Our target was a winged helix-turn-helix transcriptional regulator from an Armatimonadota bacterium, or possibly one domain of it.

Target sequence: MNTETVERVASLFGALSNPTRILIVREIIKEPLNVTAVTERLQIGQSSASQHLAVLERVGLIKVTRSGTSRIYEVRGPRVAKMVDTAEEFCIVHGLRGVPDATEMPEDV

Starting nanobody, numbered sequentially along the chain: EVQLVESGGGVVQPGGSLRLSCVASRILSDDNLMAWYRQTPGNQRDWLATISGERLKKYADSVKGRFTVSRDNAKNTVYLQMNSLRPEDTALYYCRDSNSGYWGQGTLVTVSS

Computed backbone of the complex, before any changes:
Amino acid sequence: MNTETVERVASLFGALSNPTRILIVREIIKEPLNVTAVTERLQIGQSSASQHLAVLERVGLIKVTRSGTSRIYEVRGPRVAKMVDTAEEFCIVHGLRGVPDATEMPEDV
Amino acid sequence: EVQLVESGGGVVQPGGSLRLSCVASRILSDDNLMAWYRQTPGNQRDWLATISGERLKKYADSVKGRFTVSRDNAKNTVYLQMNSLRPEDTALYYCRDSNSGYWGQGTLVTVSS
């Protein structure tokens, strides 16, 4: 993996290091959304939703289409859902600190 | 709270056309992001098309070129024009207000010879 690719992958994970942005991506995987839909589904402010969407777009997880003042966000491709699904499956199967089936430690969700 | 009522479903032969309508209980504006979905038994609802304003439209690859979404805000109505219908288009078709997440009750489309 070359240096440019390593940096891109690191930036991609940085964008997903926020629970709100994970939830936003999950919603956009279901269907294309605008800022208003994101604010209502996540119960966050419009400024916060716009900032999160900008972070996700900058790293290429989602893309925006514009017409006049209207903007729709959609996932860049089907690999976005696969990536998020794989991360979720990893957390369920392996748990915190690699202890399978352990319930002794809380998981952040 | 939004109530959505779909209509226009029915039985059609392969290659035929149908136009679905979705009437909303309140005034639709450009801020309303409206979508069409379909569902076959035992499966999740599949996204088909989204419309924002009158001009910004997105389609799933499976229907691109055959289906067209449109809206008439004066009538509080969103349309799905379905052309070149195939047996695999047989499903229950739903309208969704994507902003609020509310669903209509659906209209059945059957494509069979």
């Amino acid at each position: 993996m070359n240096t440019e690719t390593v940096e891109r992958v690191a930036s991609l994970f940085g964008a997903l290091s926020n629970p709100t942005r994970i939830l936003i991506v999950r919603e956009i995987i279901k269907e294309p959304l605008n800022v208003t839909a994101v604010t209502e589904r996540l119960q966050i402010g419009q400024s916060s939703a716009s900032q999160h969407l900008a972070v996700l777009e900058r790293v290429g997880l989602i893309k925006v289409t514009r017409s006049g003042t209207s903007r729709i966000y959609e996932v860049r491709g089907p690999r976005v859902a696969k990536m998020v699904d794989t991360a979720e499956e990893f957390c369920i199967v392996h748990g915190l600190r690699g202890v399978p089936d352990a319930t002794e430690m809380p998981e952040d969700v | 709270e939004v109530q959505l009522v779909e209509s226009g479903g029915g039985v059609v032969q392969p290659g035929g056309s149908l136009r679905l309508s979705c009437v909303a209980s309140r005034i639709l504006s450009d801020d309303n992001l409206m979508a069409w979905y379909r569902q076959t038994p035992g499966n999740q609802r599949d996204w088909l098309a989204t419309i924002s304003g009158e001009r910004l439209k997105k389609y799933a690859d499976s229907v691109k070129g055959r289906f067209t979404v449109s809206r008439d805000n004066a009538k509080n109505t969103v349309y799905l024009q379905m052309n070149s219908l195939r047996p695999e288009d047989t499903a229950l078709y739903y309208c969704r207000d994507s902003n609020s997440g509310y669903w209509g009750q659906g209209t059945l489309v059957t494509v069979s010879s």

Every structure here was modeled, and every verdict on binding is a prediction drawn from those models, not a measurement.

## Candidate 1: S98Y

We began in the binder's CDR3, where S98 hydrogen-bonded to the target's E31 and made a backbone hydrogen bond with its R41. In the S98Y variant, the binder's predicted hold on the target was far weaker. The complex could not be modeled reliably, perhaps because tyrosine needed more room than the site offered. The starting design remained the parent sequence, our best so far.

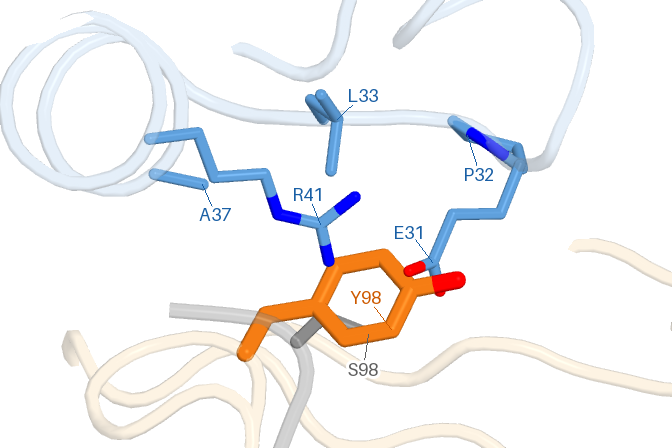
S98Y overlaid on the parent's pose near target E31 and R41, with the old side chain gray, the new one orange and target residues blue. These views use one predicted model apiece and draw its polar contacts as dashes; the text goes by what most predictions agree on, which may be fewer bonds.

## Candidate 2: L33R/S52G

The binder's L33, in CDR1, rested against the target's own L33, N34 and I72, and S52 in CDR2 also touched I72. For L33R/S52G, the computed call was much worse. No dependable binding geometry emerged. Arginine may have suited this largely nonpolar patch poorly, but glycine also removed a side chain, so either could have been responsible.

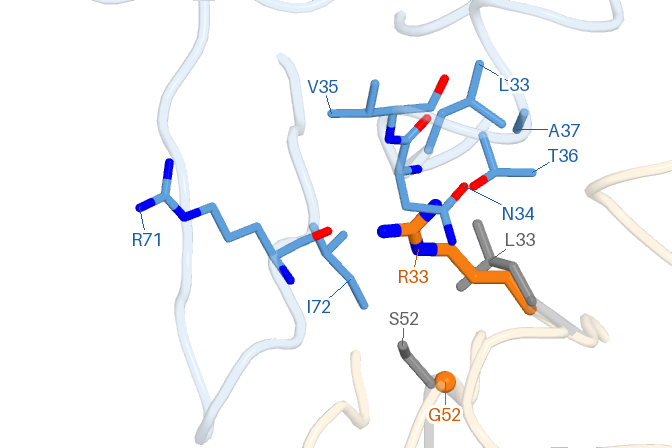
L33R/S52G overlaid on the parent's pose, beside target L33, N34 and I72.

## Candidate 3: S98N

Next, asparagine replaced the serine that bonded to the target's E31 and R41. S98N was expected to lower affinity sharply, and the binder's placement became uncertain. Asparagine can also form hydrogen bonds, so polarity alone seemed insufficient. Serine's small size probably mattered.

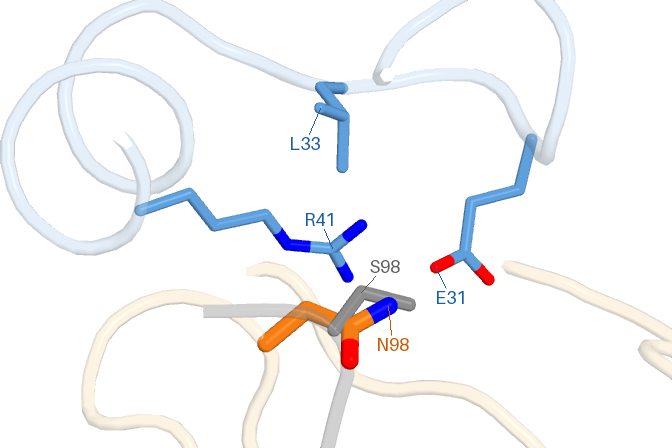
S98N near target E31, L33 and R41.

## Candidate 4: R96W/N99G

In CDR3, R96 formed a salt bridge with the target's E31, while lying near the like-charged R41. The binder's N99 hydrogen-bonded to N34 and touched T36. With R96W/N99G, the predicted hold was far weaker, and the model found no trustworthy arrangement. Any relief from charge repulsion was plausibly outweighed by giving up both polar side chains.

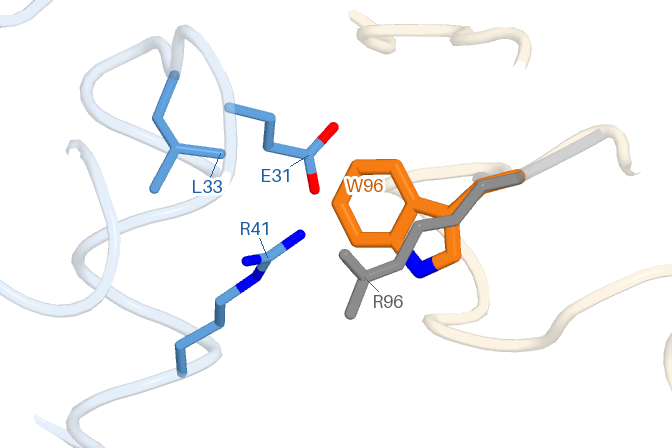
R96W overlaid on the parent's pose, near target E31, L33 and R41.

## Candidate 5: L56Q/S98K

L56, in CDR2, lay across the target's strand residues T65, S67, S70 and I72, while S98 bonded to E31 and R41. The prediction for L56Q/S98K came back much worse, with the docking unresolved. Lysine might have paired with E31, but it also brought length and positive charge toward R41. Its effect could not be separated from making position 56 polar.

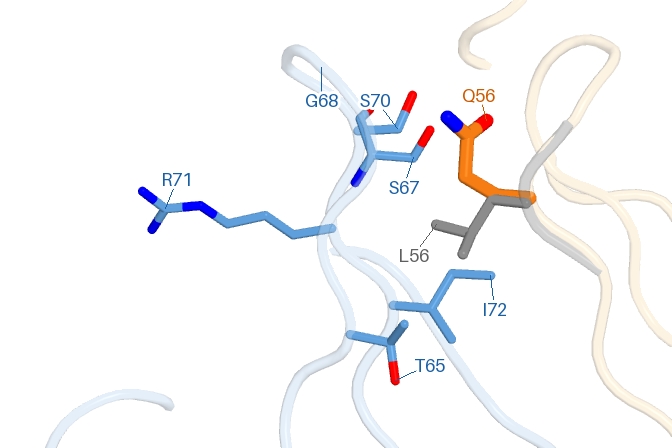
L56Q overlaid on the parent's pose, near target T65, S67, S70 and I72.

## Candidate 6: E54D/K58F

Both mutations fell in CDR2. E54 had no lasting contact, whereas K58 hydrogen-bonded to the target's T65 and formed a salt bridge with E74. E54D/K58F was expected to raise affinity, and it became the parent sequence.

D54 now touched the target's S67 and hydrogen-bonded to S70, including its backbone. F58 lay against P32, T65, I72 and E74. Meanwhile, the binder's L56 let go of S70 and I72, and N99 lost its bond to N34. Aromatic packing and the shorter acid's new bonds probably outweighed those losses and the missing salt bridge, though neither mutation was tested alone.

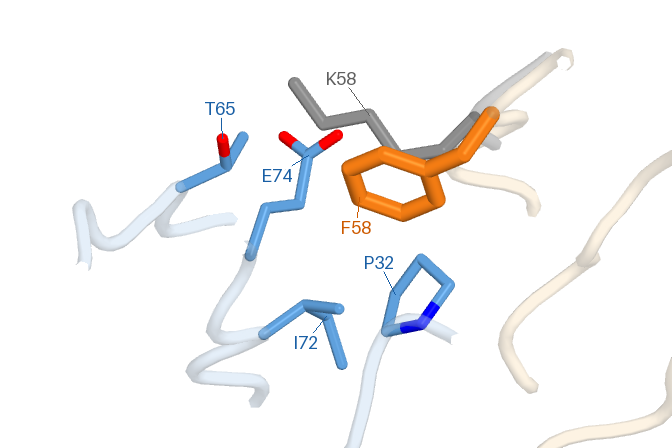
K58F among target P32, T65, I72 and E74.

## Candidate 7: D31T/S100V

The binder's D31, in CDR1, hydrogen-bonded to the target's N34 and T36, with an additional backbone bond to N34. S100, in CDR3, only grazed E40. In the D31T/S100V variant, the modeled hold was far weaker.

T31 merely brushed N34, V100 had no persistent partner, and the binder's L33 slipped off I72. Losing aspartate's hydrogen bonds seemed the likelier cause, although the pair left that unproven.

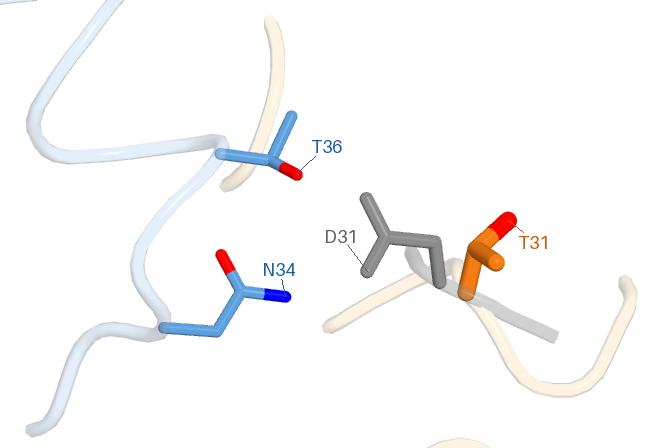
D31T beside target N34 and T36.

## Candidate 8: F58V

Valine now replaced the ring that covered the target's P32, T65, I72 and E74. For F58V, the computed call was much worse.

Yet V58 touched all the same residues. Elsewhere, the binder's L56 gained contact with S70, R71 and I72, and D54 lost a hydrogen bond to S70. The contacts alone did not explain so large a drop. Valine may simply have covered the patch less fully.

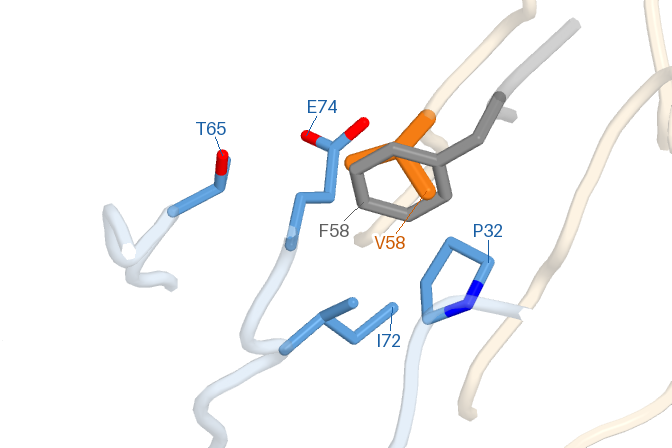
F58V among target P32, T65, I72 and E74.

## Candidate 9: L33R/R96H

This pair changed the binder's leucine on target L33, N34 and I72, and the arginine paired with E31. L33R/R96H was expected to cut affinity severely, and no credible complex emerged. Histidine, shorter and mostly neutral, would be a poor substitute in a salt bridge, but charge on the nonpolar patch could equally have been the trouble.

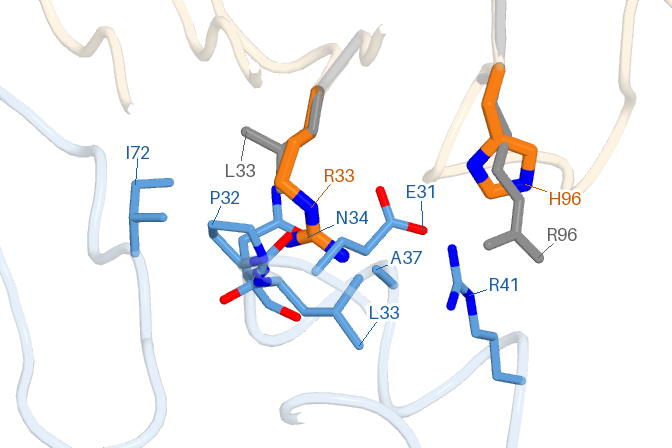
L33R/R96H overlaid on the parent's pose, near target E31, L33, N34, R41 and I72.

## Candidate 10: S98H

We returned to the serine bonded to the target's E31 and R41. With S98H, the binder's predicted hold was far weaker.

H98 kept a hydrogen bond to E31 and touched A37, but the backbone bond to R41 disappeared. The binder's R96 switched its salt bridge from E31 to E40, D31 lost its bond to T36, and F58 left T65. The larger side chain apparently unsettled contacts across the interface, consistent with a tight space at position 98.

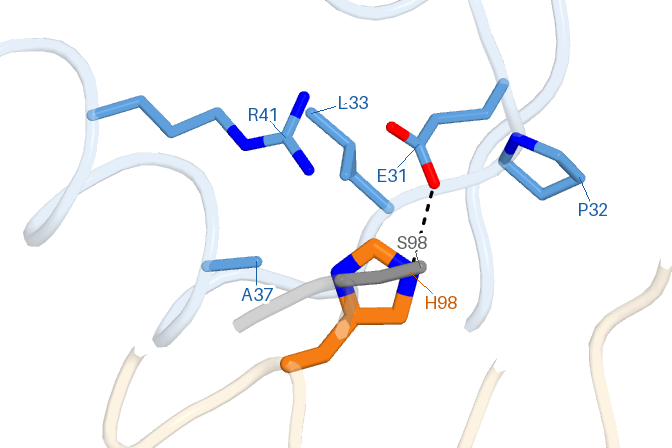
S98H near target E31, A37 and R41.

## Candidate 11: N99D

In this parent sequence, N99 only skimmed the target's N34, T36, A37, E40 and R41. The prediction for N99D was much worse, and the binder could not be placed with any certainty. Since the two side chains have nearly the same shape, the likely problem was negative charge close to the target's E40.

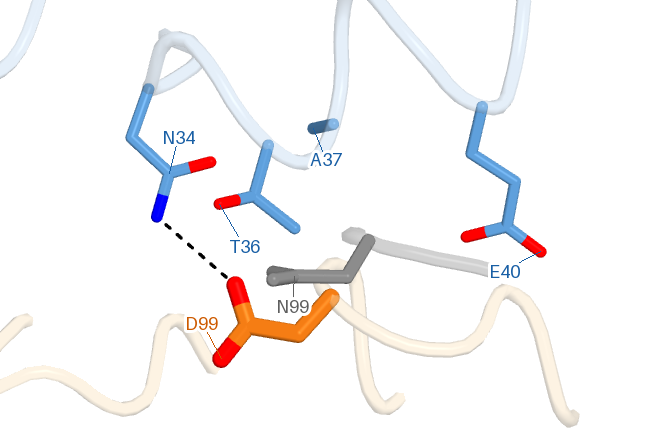
N99D near target N34, T36, A37 and E40.

## Candidate 12: L56V

The binder's L56 now rested on the target's T65 and S67. L56V was expected to raise affinity, and we carried it forward.

V56 touched only S67, but its neighbors gained. The binder's S52 hydrogen-bonded to S67, and D54 gave up a bond to S70 while making one to the backbone of G68. A shorter nonpolar side chain may have let CDR2 settle more comfortably against this part of the target.

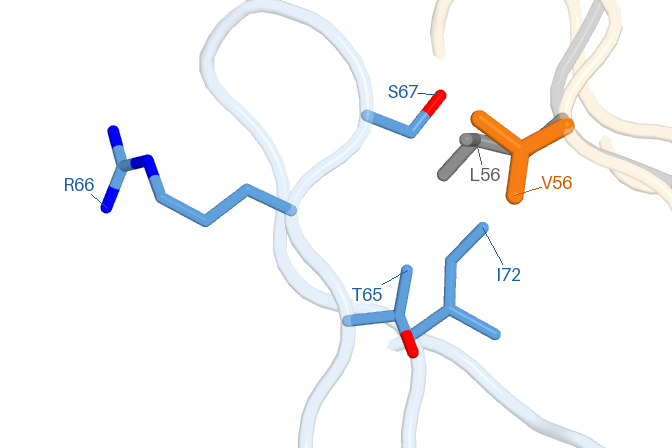
L56V beside target T65, R66, S67 and I72.

## Candidate 13: G53A/S100T

G53, in CDR2, had no regular partner, and S100 made only glancing contact with the target's E40. In the G53A/S100T variant, the predicted hold was stronger, making this the new parent sequence.

Neither residue gained a contact. Elsewhere, the binder's D54 added a hydrogen bond to S67, while D31 lost one to N34 but kept its backbone bond. Alanine might have steadied CDR2, though the contacts offered no clear explanation and neither mutation could take the credit alone.

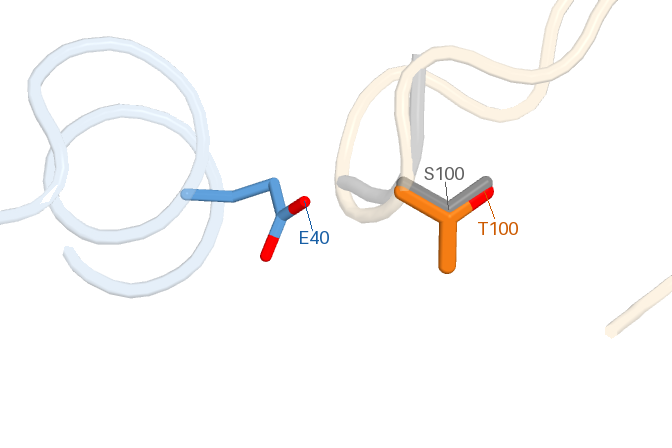
S100T near target E40.

## Candidate 14: L33V/F58L

Here the binder's L33, on target L33, N34 and I72, changed along with F58, on P32, T65, I72 and E74. For L33V/F58L, the computed call was much worse, with no reliable docking. Both replacements were still hydrophobic but smaller, and may have left the surface around I72 poorly covered.

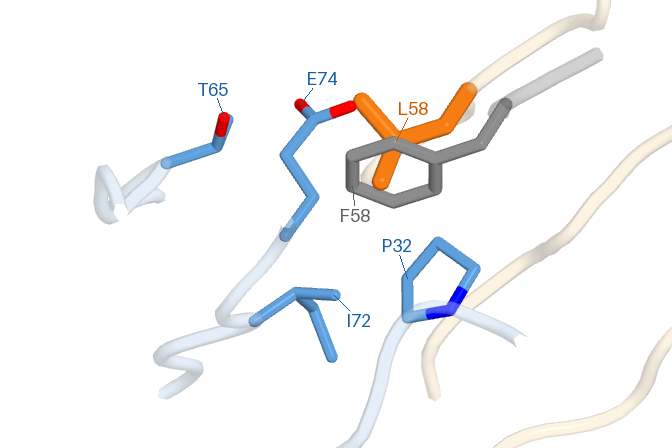
F58L among target P32, T65, I72 and E74.

## Candidate 15: T50R/F58L

The binder's T50, in CDR2, touched the target's P32, which was also part of the patch beneath F58. T50R/F58L was expected to lower affinity greatly, and the geometry was left in doubt. Arginine may have crowded the proline, while leucine lacked the ring's broad face. Either could account for the result.

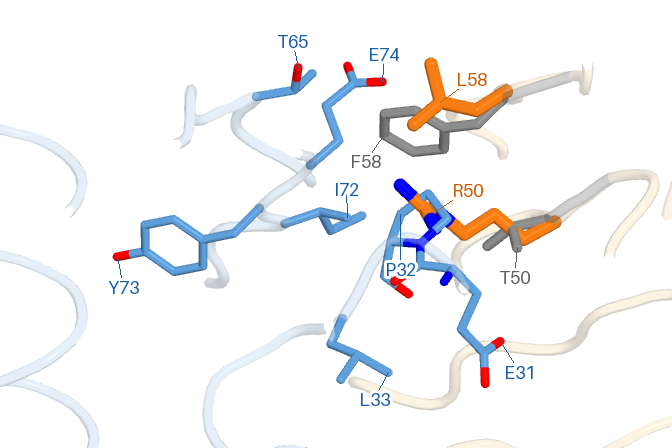
T50R/F58L overlaid on the parent's pose, near target E31, P32, T65, I72 and E74.

## Candidate 16: T50I/S98N

This pair altered the threonine against the target's P32 and the serine bonded to E31 and R41. With T50I/S98N, the modeled hold was far weaker, and no convincing arrangement appeared. S98N alone had already fared badly in the starting design, so this told us little about isoleucine at position 50.

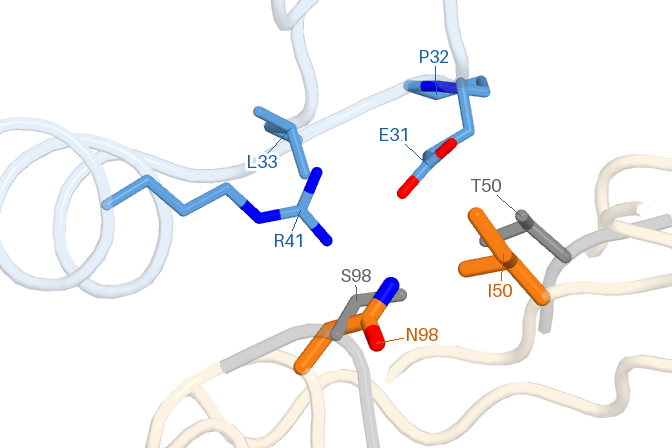
T50I/S98N near target E31, P32, L33 and R41.

## What the target wanted

The best design was candidate 13, carrying G53A/E54D/L56V/K58F/S100T. Its interface was modeled with confidence, and it was predicted to bind far better than the starting nanobody.

Final sequence: EVQLVESGGGVVQPGGSLRLSCVASRILSDDNLMAWYRQTPGNQRDWLATISADRVKFYADSVKGRFTVSRDNAKNTVYLQMNSLRPEDTALYYCRDSNTGYWGQGTLVTVSS

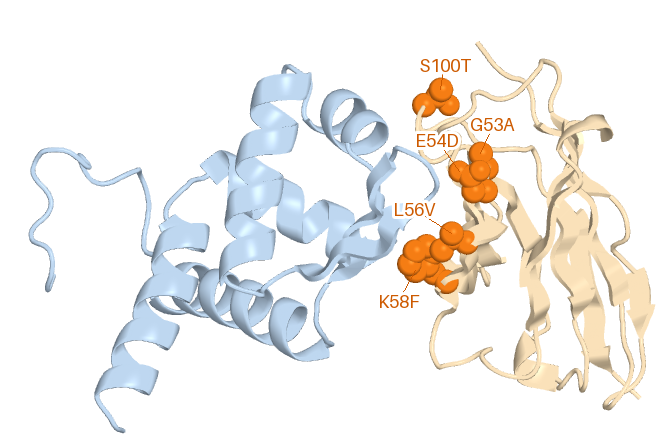
The whole final complex, with the target pale blue, the binder pale orange and side chains that differ from the start shown as orange spheres.

The predictions favored a binder that surrounded the target's E31, with hydrogen bonds from Y37 and S98, a salt bridge from R96 and packing from W47. The framework residues Y37 and W47 were never varied. Position 98 appeared to need a small side chain, since every larger one tried did much worse.

Over the target's P32, L33 and I72, the models preferred substantial nonpolar cover, from phenylalanine at binder position 58 and leucine at 33, with T50 alongside. Around the target's S67 and G68, they favored compact residues: valine at 56, and serine at 52 and aspartate at 54 for hydrogen bonding. The binder's D31 and neutral N99 supplied the polar contacts to N34 and T36. A53 and T100 helped as a pair, for unclear reasons.

The clearest things to avoid, according to these predictions, were enlarging S98, shrinking F58 and putting negative charge at 99. Replacing the binder's D31, L33, T50 or R96 also looked risky, though those positions were only ever changed in pairs with other mutations.